# Mutating a minibinder against chromophore lyase CpcS/CpeS

Target, chromophore lyase CpcS/CpeS from Cyanophyceae: MQIAEFVEQSLGRWRSQRSGHNLAFQHFEEVRSTIDISARSNDDAEVLKLCQLHDVEPDSIASPFHMEWEGESDWDEDESPRGNCLLVPIPNSHDPSRGLLLRSQGYAETIPSVGRYVFTEEGMFVLATEYDRAAAEERIWFATENLRFRVSTIKTSNGTGILTASFASEVRSLSG

Starting binder: SEEERERQDLTQLYAMVSAAFYPVRGIPELREHLRAYLEHVAENPRKSERARRVARELLEEYFS

Modelled complex:
């Protein structure tokens, strides 16, 4: 699977149930949310702004998309119930199974970030994003066209410890 | 609805076991999280009785 197929298959509305915890402190959370994923054109003003911020040539991008989520809190310690992120893939010209991913919001911070992605031979999307003191890794794969899984970890930047781990199942909303 | 929430909870429990323990989709980092999640569900009075029972059974089967 390559980035254009992955993005096309990701489009739509999803019901997500995510569980996560801080492994060092045993702090646990669970969030149910609705995720809306929509395509954006390469000419979109916000896509071009994100490219300019990172000195990326607009003709190198493929399949920009936007994610918007709204969660329902079950507990006082749940993460923020809504947010959004613009994502801009930049496929590697020599190896289309990998590339860069520009994001308007990072995992550890609400600032723009750049991740590196690769597709495994089995078709799993693997994304790594590095910050000053931490690294995030996310793995996404489809069990069917309407059911996908997401595993995320945040580690120290030297990679010696895992600070948090999370799992989500995401089911496509087929009505309406 | 509460029936739909129960179905979602049951689906999540079995999906996590499948992802954590099957080689094609097994992800070692999930085992620590899966144990913590199962314990959380088993003791959570806001989960249905069936969900709590299934969580205890999976804990016993996979982590005993």
């Amino acid at each position: 699977m390559q980035i254009a197929e992955f993005v096309e298959q990701s489009l739509g509305r999803w019901r997500s149930q995510r569980s996560g915890h801080n492994l060092a402190f045993q702090h646990f959370e669970e969030v149910r949310s609705t995720i809306d994923i929509s395509a954006r054109s390469n000419d979109d003003a916000e896509v071009l702004k994100l490219c300019q911020l990172h000195d990326v040539e607009p003709d190198s991008i493929a399949s920009p998309f936007h994610m918007e989520w709204e969660g329902e809190s079950d507990w006082d310690e749940d993460e923020s119930p809504r947010g959004n992120c613009l994502l801009v893939p930049i496929p590697n010209s020599h190896d289309p199974s990998r590339g860069l991913l520009l994001r308007s919001q990072g995992y550890a911070e609400t600032i723009p970030s750049v991740g590196r992605y690769v597709f495994t031979e089995e078709g799993m999307f693997v994304l790594a994003t590095e910050y000053d003191r931490a690294a995030a890794e996310e793995r996404i794969w489809f069990a069917t066209e309407n059911l996908r899984f997401r595993v995320s970890t945040i580690k120290t930047s030297n990679g010696t410890g895992i600070l948090t781990a999370s799992f989500a199942s995401e089911v496509r909303s087929l009505s309406g | 609805s509460e029936e739909e929430r129960e179905r979602q909870d049951l689906t999540q429990l079995y999906a996590m076991v499948s992802a954590a323990f099957y080689p094609v989709r097994g992800i070692p980092e999930l085992r620590e999280h899966l144990r913590a999640y199962l314990e959380h569900v088993a003791e959570n009075p806001r989960k249905s009785e069936r969900a709590r029972r299934v969580a205890r059974e999976l804990l016993e089967e996979y982590f005993s």

All structures and binding outcomes here were computed, and none was tested by experiment.

## L30K

For the L30K variant, predicted affinity relative to the starting binder fell sharply. Binder Leu30, in helix 2, had packed against target Val151 and Phe167. The lysine candidate had no reliable pose, plausibly because burying a charge against these nonpolar residues is costly.

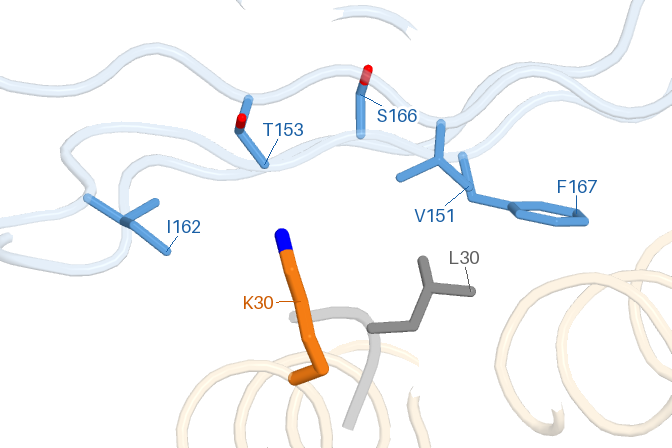
L30K overlaid on the earlier pose near target Val151 and Phe167, with the old side chain gray, the new one orange and target residues blue. Here and below, any dashes link polar atoms that lie close in one sampled model; only those that persist from model to model count as bonds in the text.

## Q12W and E32D

With Q12W and E32D, predicted affinity fell. Binder Gln12, in helix 1, had hydrogen-bonded to target Ser169 and the Gln17 backbone while resting on Phe167; binder Glu32 had no stable contact. No dependable pose emerged, but tryptophan may have fitted the glutamine's site poorly.

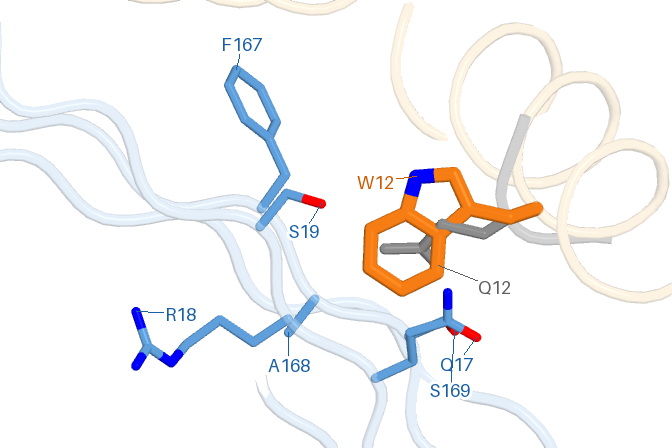
Q12W beside target Gln17, Phe167 and Ser169.

## R5I, A36R and N44V

Adding R5I, A36R and N44V was expected to weaken binding. Binder Arg5 had formed a salt bridge with target Glu72, Ala36 had grazed target His21 and Phe28, and Asn44 had no lasting partner. The pose became uncertain, leaving both the lost charge and the added bulk as possible causes.

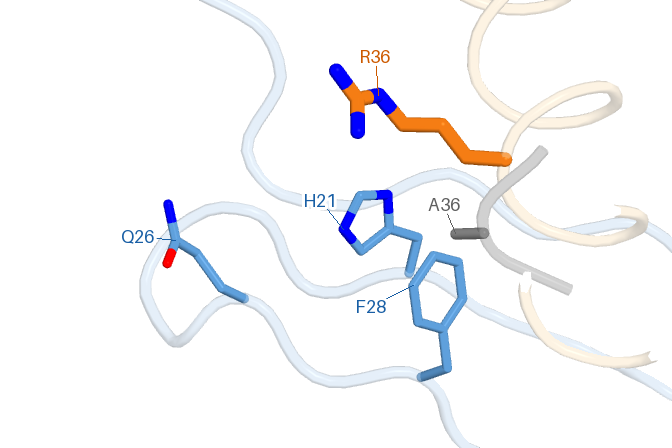
A36R beside target His21, Gln26 and Phe28.

## Q12E

Our model estimated that Q12E diminished binding. The candidate could not be placed confidently. Glutamate has nearly glutamine's shape but is charged and lacks its hydrogen-bond donor, so this site probably preferred a neutral polar group.

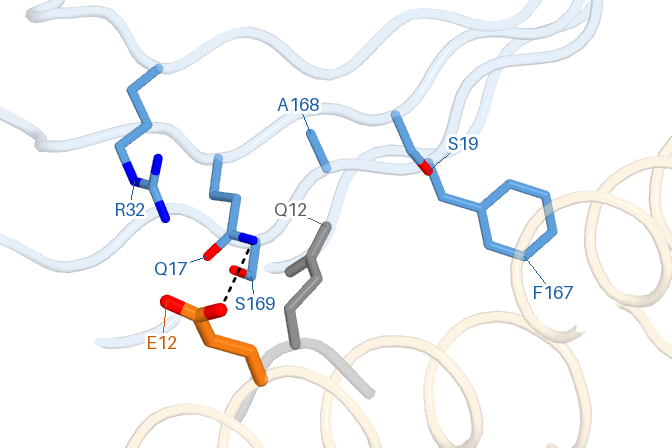
Q12E beside target Gln17, Arg32 and Ser169.

## K47Q

For K47Q, predicted affinity stayed about level, and the starting binder remained the running best. Lys47, in a binder loop, had paired with target Glu30 but also lay near the positive target Arg32. Glutamine engaged neither, so the attraction and repulsion may have roughly cancelled.

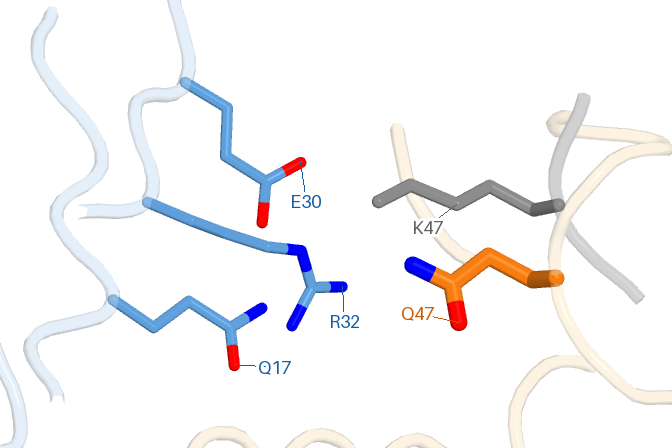
K47Q beside target Glu30 and Arg32.

## R25E, E29S and R46I

With R25E, E29S and R46I, computed affinity fell. Binder Arg25 had rested on target Trp141, and Glu29 on target Ile162. Binder Arg46 had touched target Trp75 and hydrogen-bonded to the Asp74 backbone. Without a trustworthy new pose, the responsible mutation could not be identified.

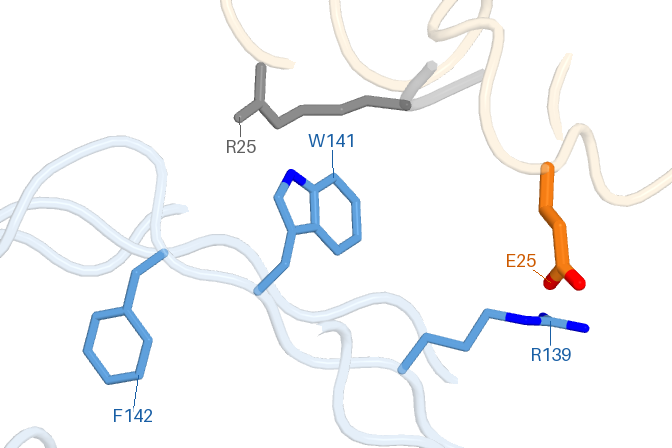
R25E overlaid on the earlier pose near target Arg139 and Trp141.

## E32D

Adding E32D alone made little difference to predicted binding, and it was not kept. Neither acid at this helix 2 position held a stable target contact. This suggested that Q12W had caused the earlier pair's decline.

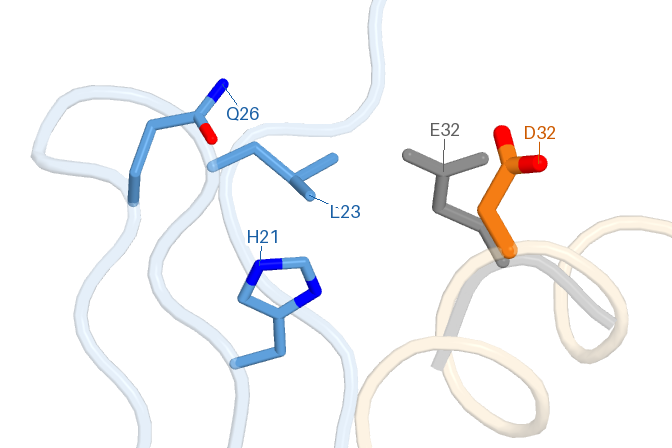
E32D near target His21, Leu23 and Gln26.

## A15G

Our model estimated that A15G boosted binding, making this candidate the running best. Binder Ala15, in helix 1, had packed against target Phe149 and Phe167. Glycine only brushed them, but binder Ala19 now reached Phe167. Although glycine usually destabilizes helices, removing the methyl group may have let this one settle closer to the aromatic rings.

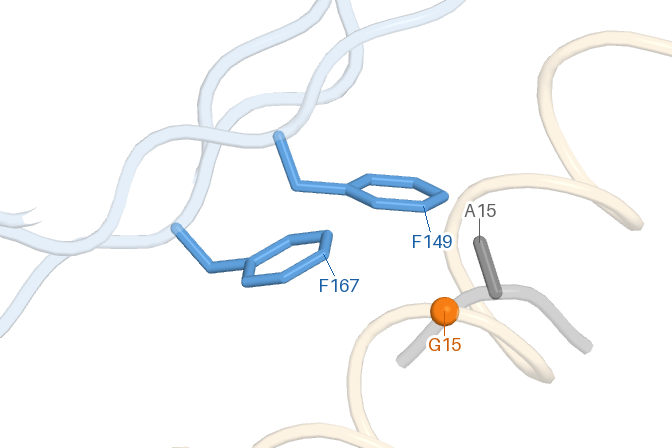
A15G beside target Phe149 and Phe167.

## Q12E and L30Y

For the Q12E and L30Y variant, predicted affinity dropped far below the running best. Binder Glu12 gained a salt bridge with target Arg32 but lost glutamine's hydrogen bonds to the target strands. Binder Tyr30 spread across target Val151, Ser152, Thr153 and Phe167, and the pose shifted. Tyrosine may have been too large, though Q12E had already been unfavorable alone.

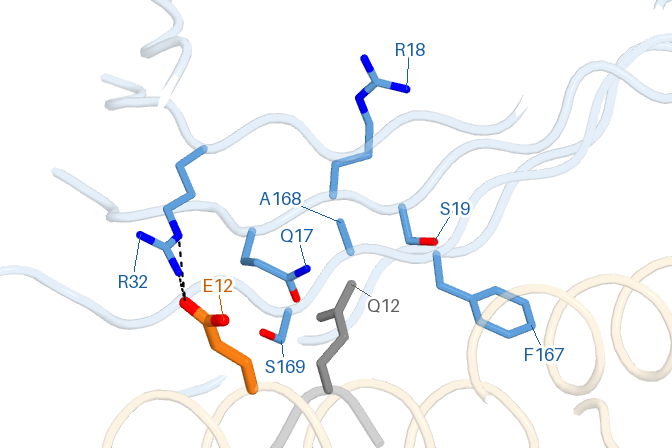
Q12E beside target Gln17, Arg32, Phe167 and Ser169.

## Q12N and H40Y

With Q12N and H40Y, predicted affinity rose greatly, and both joined A15G in the running best. The shorter binder Asn12 kept hydrogen bonds to target Gln17 and Ser169. Tyr40, in helix 2, retained histidine's packing on target Phe28 and added a hydrogen bond to target Glu30, a good partner for its hydroxyl. Binder Gln8 also gained hydrogen bonds to target Arg15 and Ser169. Neither mutation could be credited alone.

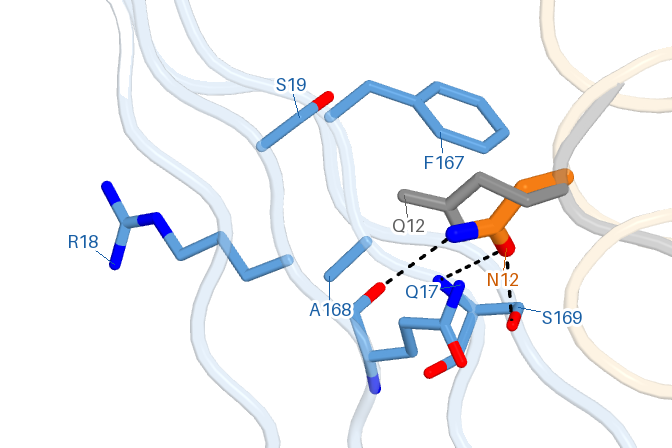
Q12N beside target Gln17, Phe167 and Ser169.

## Q8M, S18E and L30E

Adding Q8M, S18E and L30E was expected to weaken binding greatly. Binder Met8 lost glutamine's hydrogen bonds, while position 18 stayed out of contact. Binder Glu30 left the leucine's site on target Val151 and Phe167, the pose moved, and binder Ile27 lost its packing. Charge at position 30 was again a plausible cause.

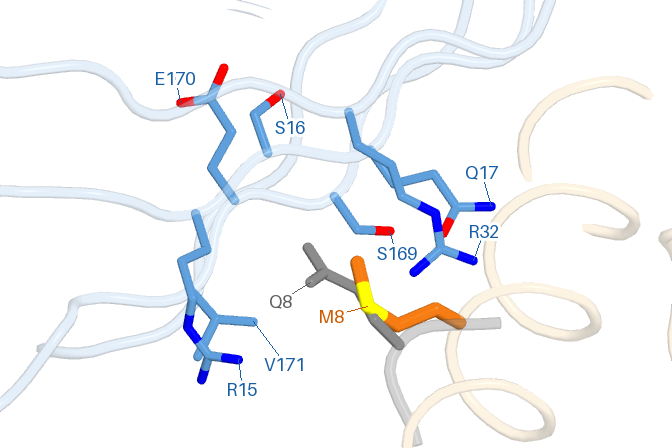
Q8M beside target Arg15, Gln17 and Ser169.

## N12H and L30E

Our model estimated that N12H with L30E diminished binding. Binder His12 packed more broadly than asparagine and added a hydrogen bond to target Ser19. Binder Glu30 bonded to the target Ser166 backbone but gave up Phe167, and binder Gln8 lost contacts. The cost of a carboxylate in the nonpolar patch may have outweighed any gain.

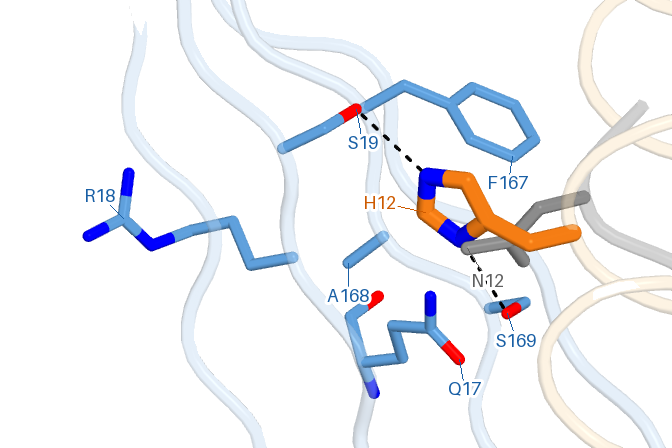
N12H beside target Gln17, Ser19, Phe167 and Ser169.

## A19I, E29T and L30K

For the A19I, E29T and L30K variant, predicted affinity fell steeply. Binder Ile19 kept alanine's contact with target Trp141 and also touched Phe167. However, Thr29 lost target Ile162, and Lys30 held neither of leucine's partners. Given its earlier result alone, L30K was the likeliest cause.

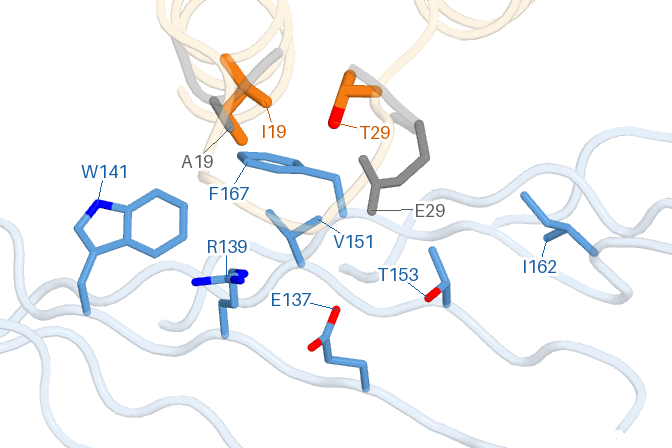
A19I and E29T near target Trp141, Ile162 and Phe167.

## E29M, L30E and Y37I

With E29M, L30E and Y37I, computed affinity fell sharply. No reliable pose was found. Besides replacing Leu30 and altering the contact with target Ile162, this candidate removed binder Tyr37, which had packed on target Ser19 and Phe28 and hydrogen-bonded to target Glu30. Isoleucine offered neither the ring nor the hydroxyl.

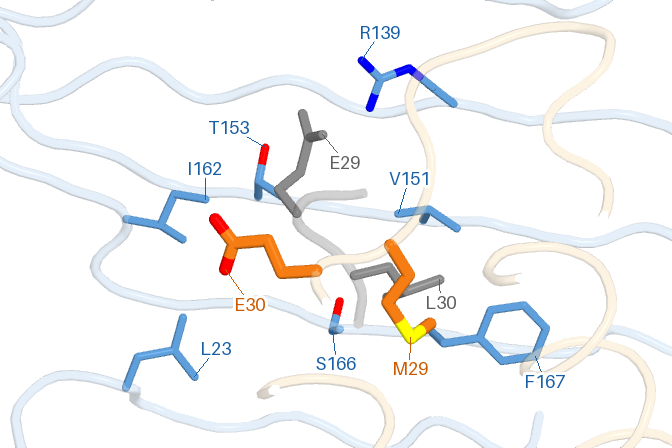
L30E and E29M overlaid on the earlier pose near target Val151, Ile162 and Phe167.

## Q8M, N12H and G26D

Adding Q8M, N12H and G26D was expected to tighten binding, and all three entered the running best. Binder Met8 traded glutamine's hydrogen bonds for packing on target Arg15. Binder His12 lay against target Gln17, Arg18, Ser19, Phe167 and Ala168, hydrogen-bonding to Ser19, Ser169 and the Gln17 backbone. In the binder loop, Asp26 formed a salt bridge with target Arg139 where glycine had made no stable contact.

The individual contributions were unresolved. Still, Q8M and N12H had each appeared in weaker candidates containing L30E, which strengthened the case against that mutation.

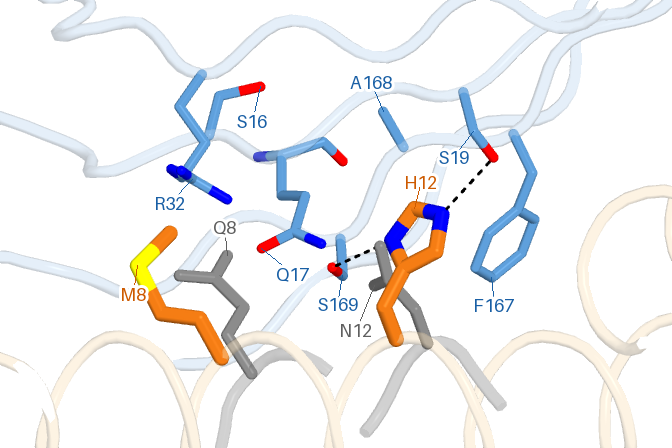
N12H and Q8M near target Gln17, Ser19, Phe167 and Ser169.

## M8Y, M16I and E29W

Our model estimated that M8Y, M16I and E29W greatly diminished binding. Binder Tyr8 kept target Arg15 and added Val171, Ile16 stayed on target Phe167, and Trp29 kept target Ile162 and added Thr153. These contacts did not explain the decline.

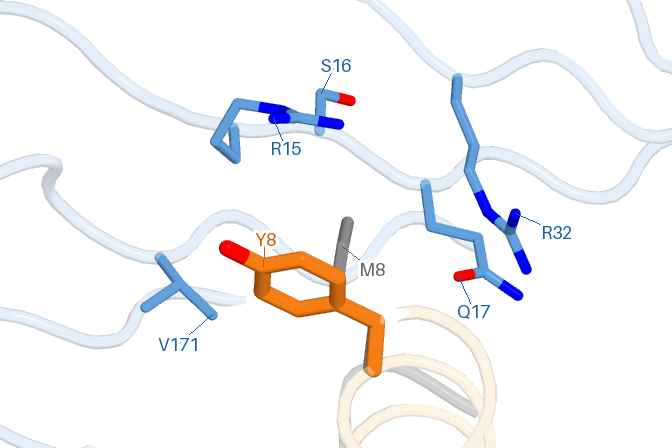
M8Y beside target Arg15 and Val171.

## V24A

For V24A, predicted affinity stayed roughly level, and valine was retained. Val24, in the binder loop, had packed on target Met124 and Trp141, whereas alanine only skimmed Arg139 and Val151. That loop packing appeared dispensable.

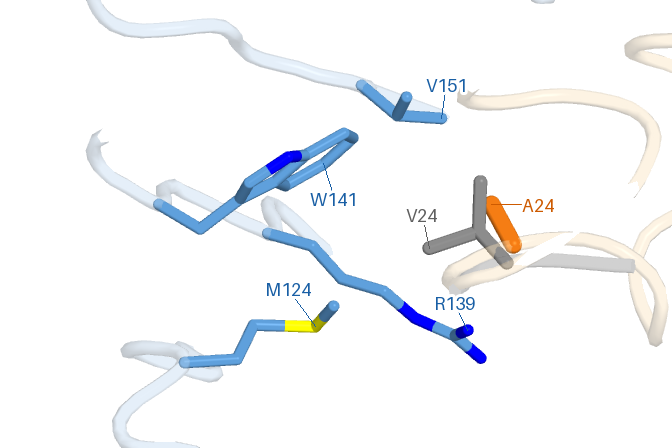
V24A near target Met124, Arg139, Trp141 and Val151.

## V24I, E29R and Y37H

With V24I, E29R and Y37H, predicted affinity fell markedly. Binder Ile24 moved onto target Val151 and Phe167, and Arg29 barely reached target Ile162. Binder His37 kept only target Ser19, losing tyrosine's packing on Phe28 and hydrogen bonds to Gln17 and Glu30. Binder His33 also lost its bonds to Ser19. The shorter ring at position 37 may have loosened helix 2, though its effect was not isolated.

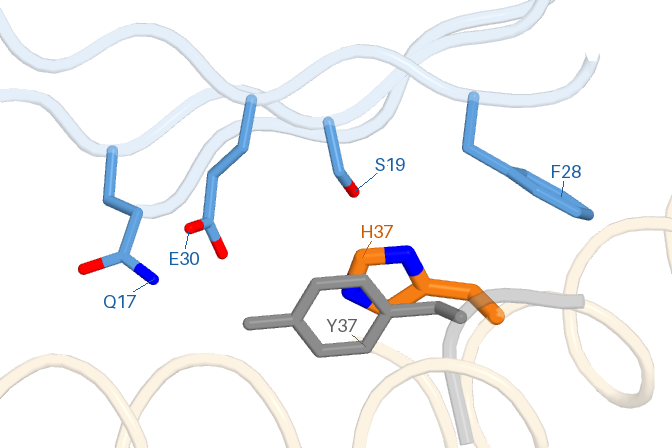
Y37H beside target Gln17, Ser19, Phe28 and Glu30.

## The overall best and what the predictions favored

The best design carried Q8M, Q12H, A15G, G26D and H40Y. Its interface was modelled with confidence, and it was predicted to bind far better than the starting binder.

Final binder: SEEERERMDLTHLYGMVSAAFYPVRDIPELREHLRAYLEYVAENPRKSERARRVARELLEEYFS

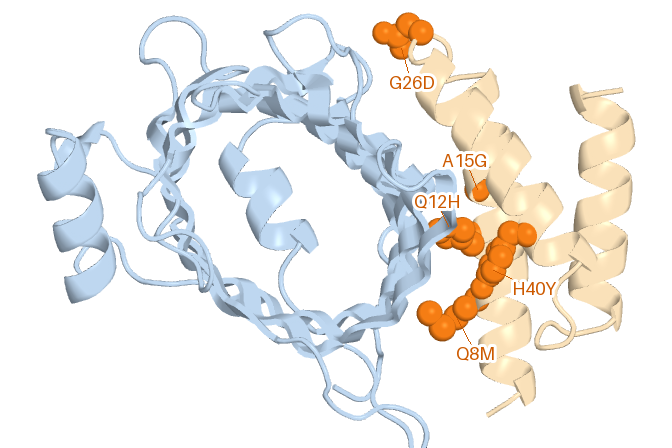
The final complex, with the target pale blue, the binder pale orange and side chains that differ from the start as orange spheres.

The predictions favored close nonpolar packing on the target strands bearing Trp141, Phe149, Val151 and Phe167. This meant leucine at binder position 30 and glycine at 15, with Met16 and Ala19 alongside. Every candidate that replaced Leu30, whether with lysine, glutamate or tyrosine, fared worse.

Beside that patch, position 12 was best served by histidine or asparagine, able to hydrogen-bond to target Ser169 and the Gln17 backbone; glutamate and probably tryptophan were residues to avoid. On helix 2, the best design held His33 against target Ser19 and used tyrosines at 37 and 40 to cover target Phe28 and bond to target Glu30. Binder Asp26 complemented target Arg139, although its benefit, like that of the tyrosines, was seen only in combined mutations.

Binder positions 24, 32 and 47 tolerated the single mutations tried. Added contacts did not by themselves improve predicted binding, and the preferred designs kept charge out of the nonpolar patch while giving nearby polar groups matching partners.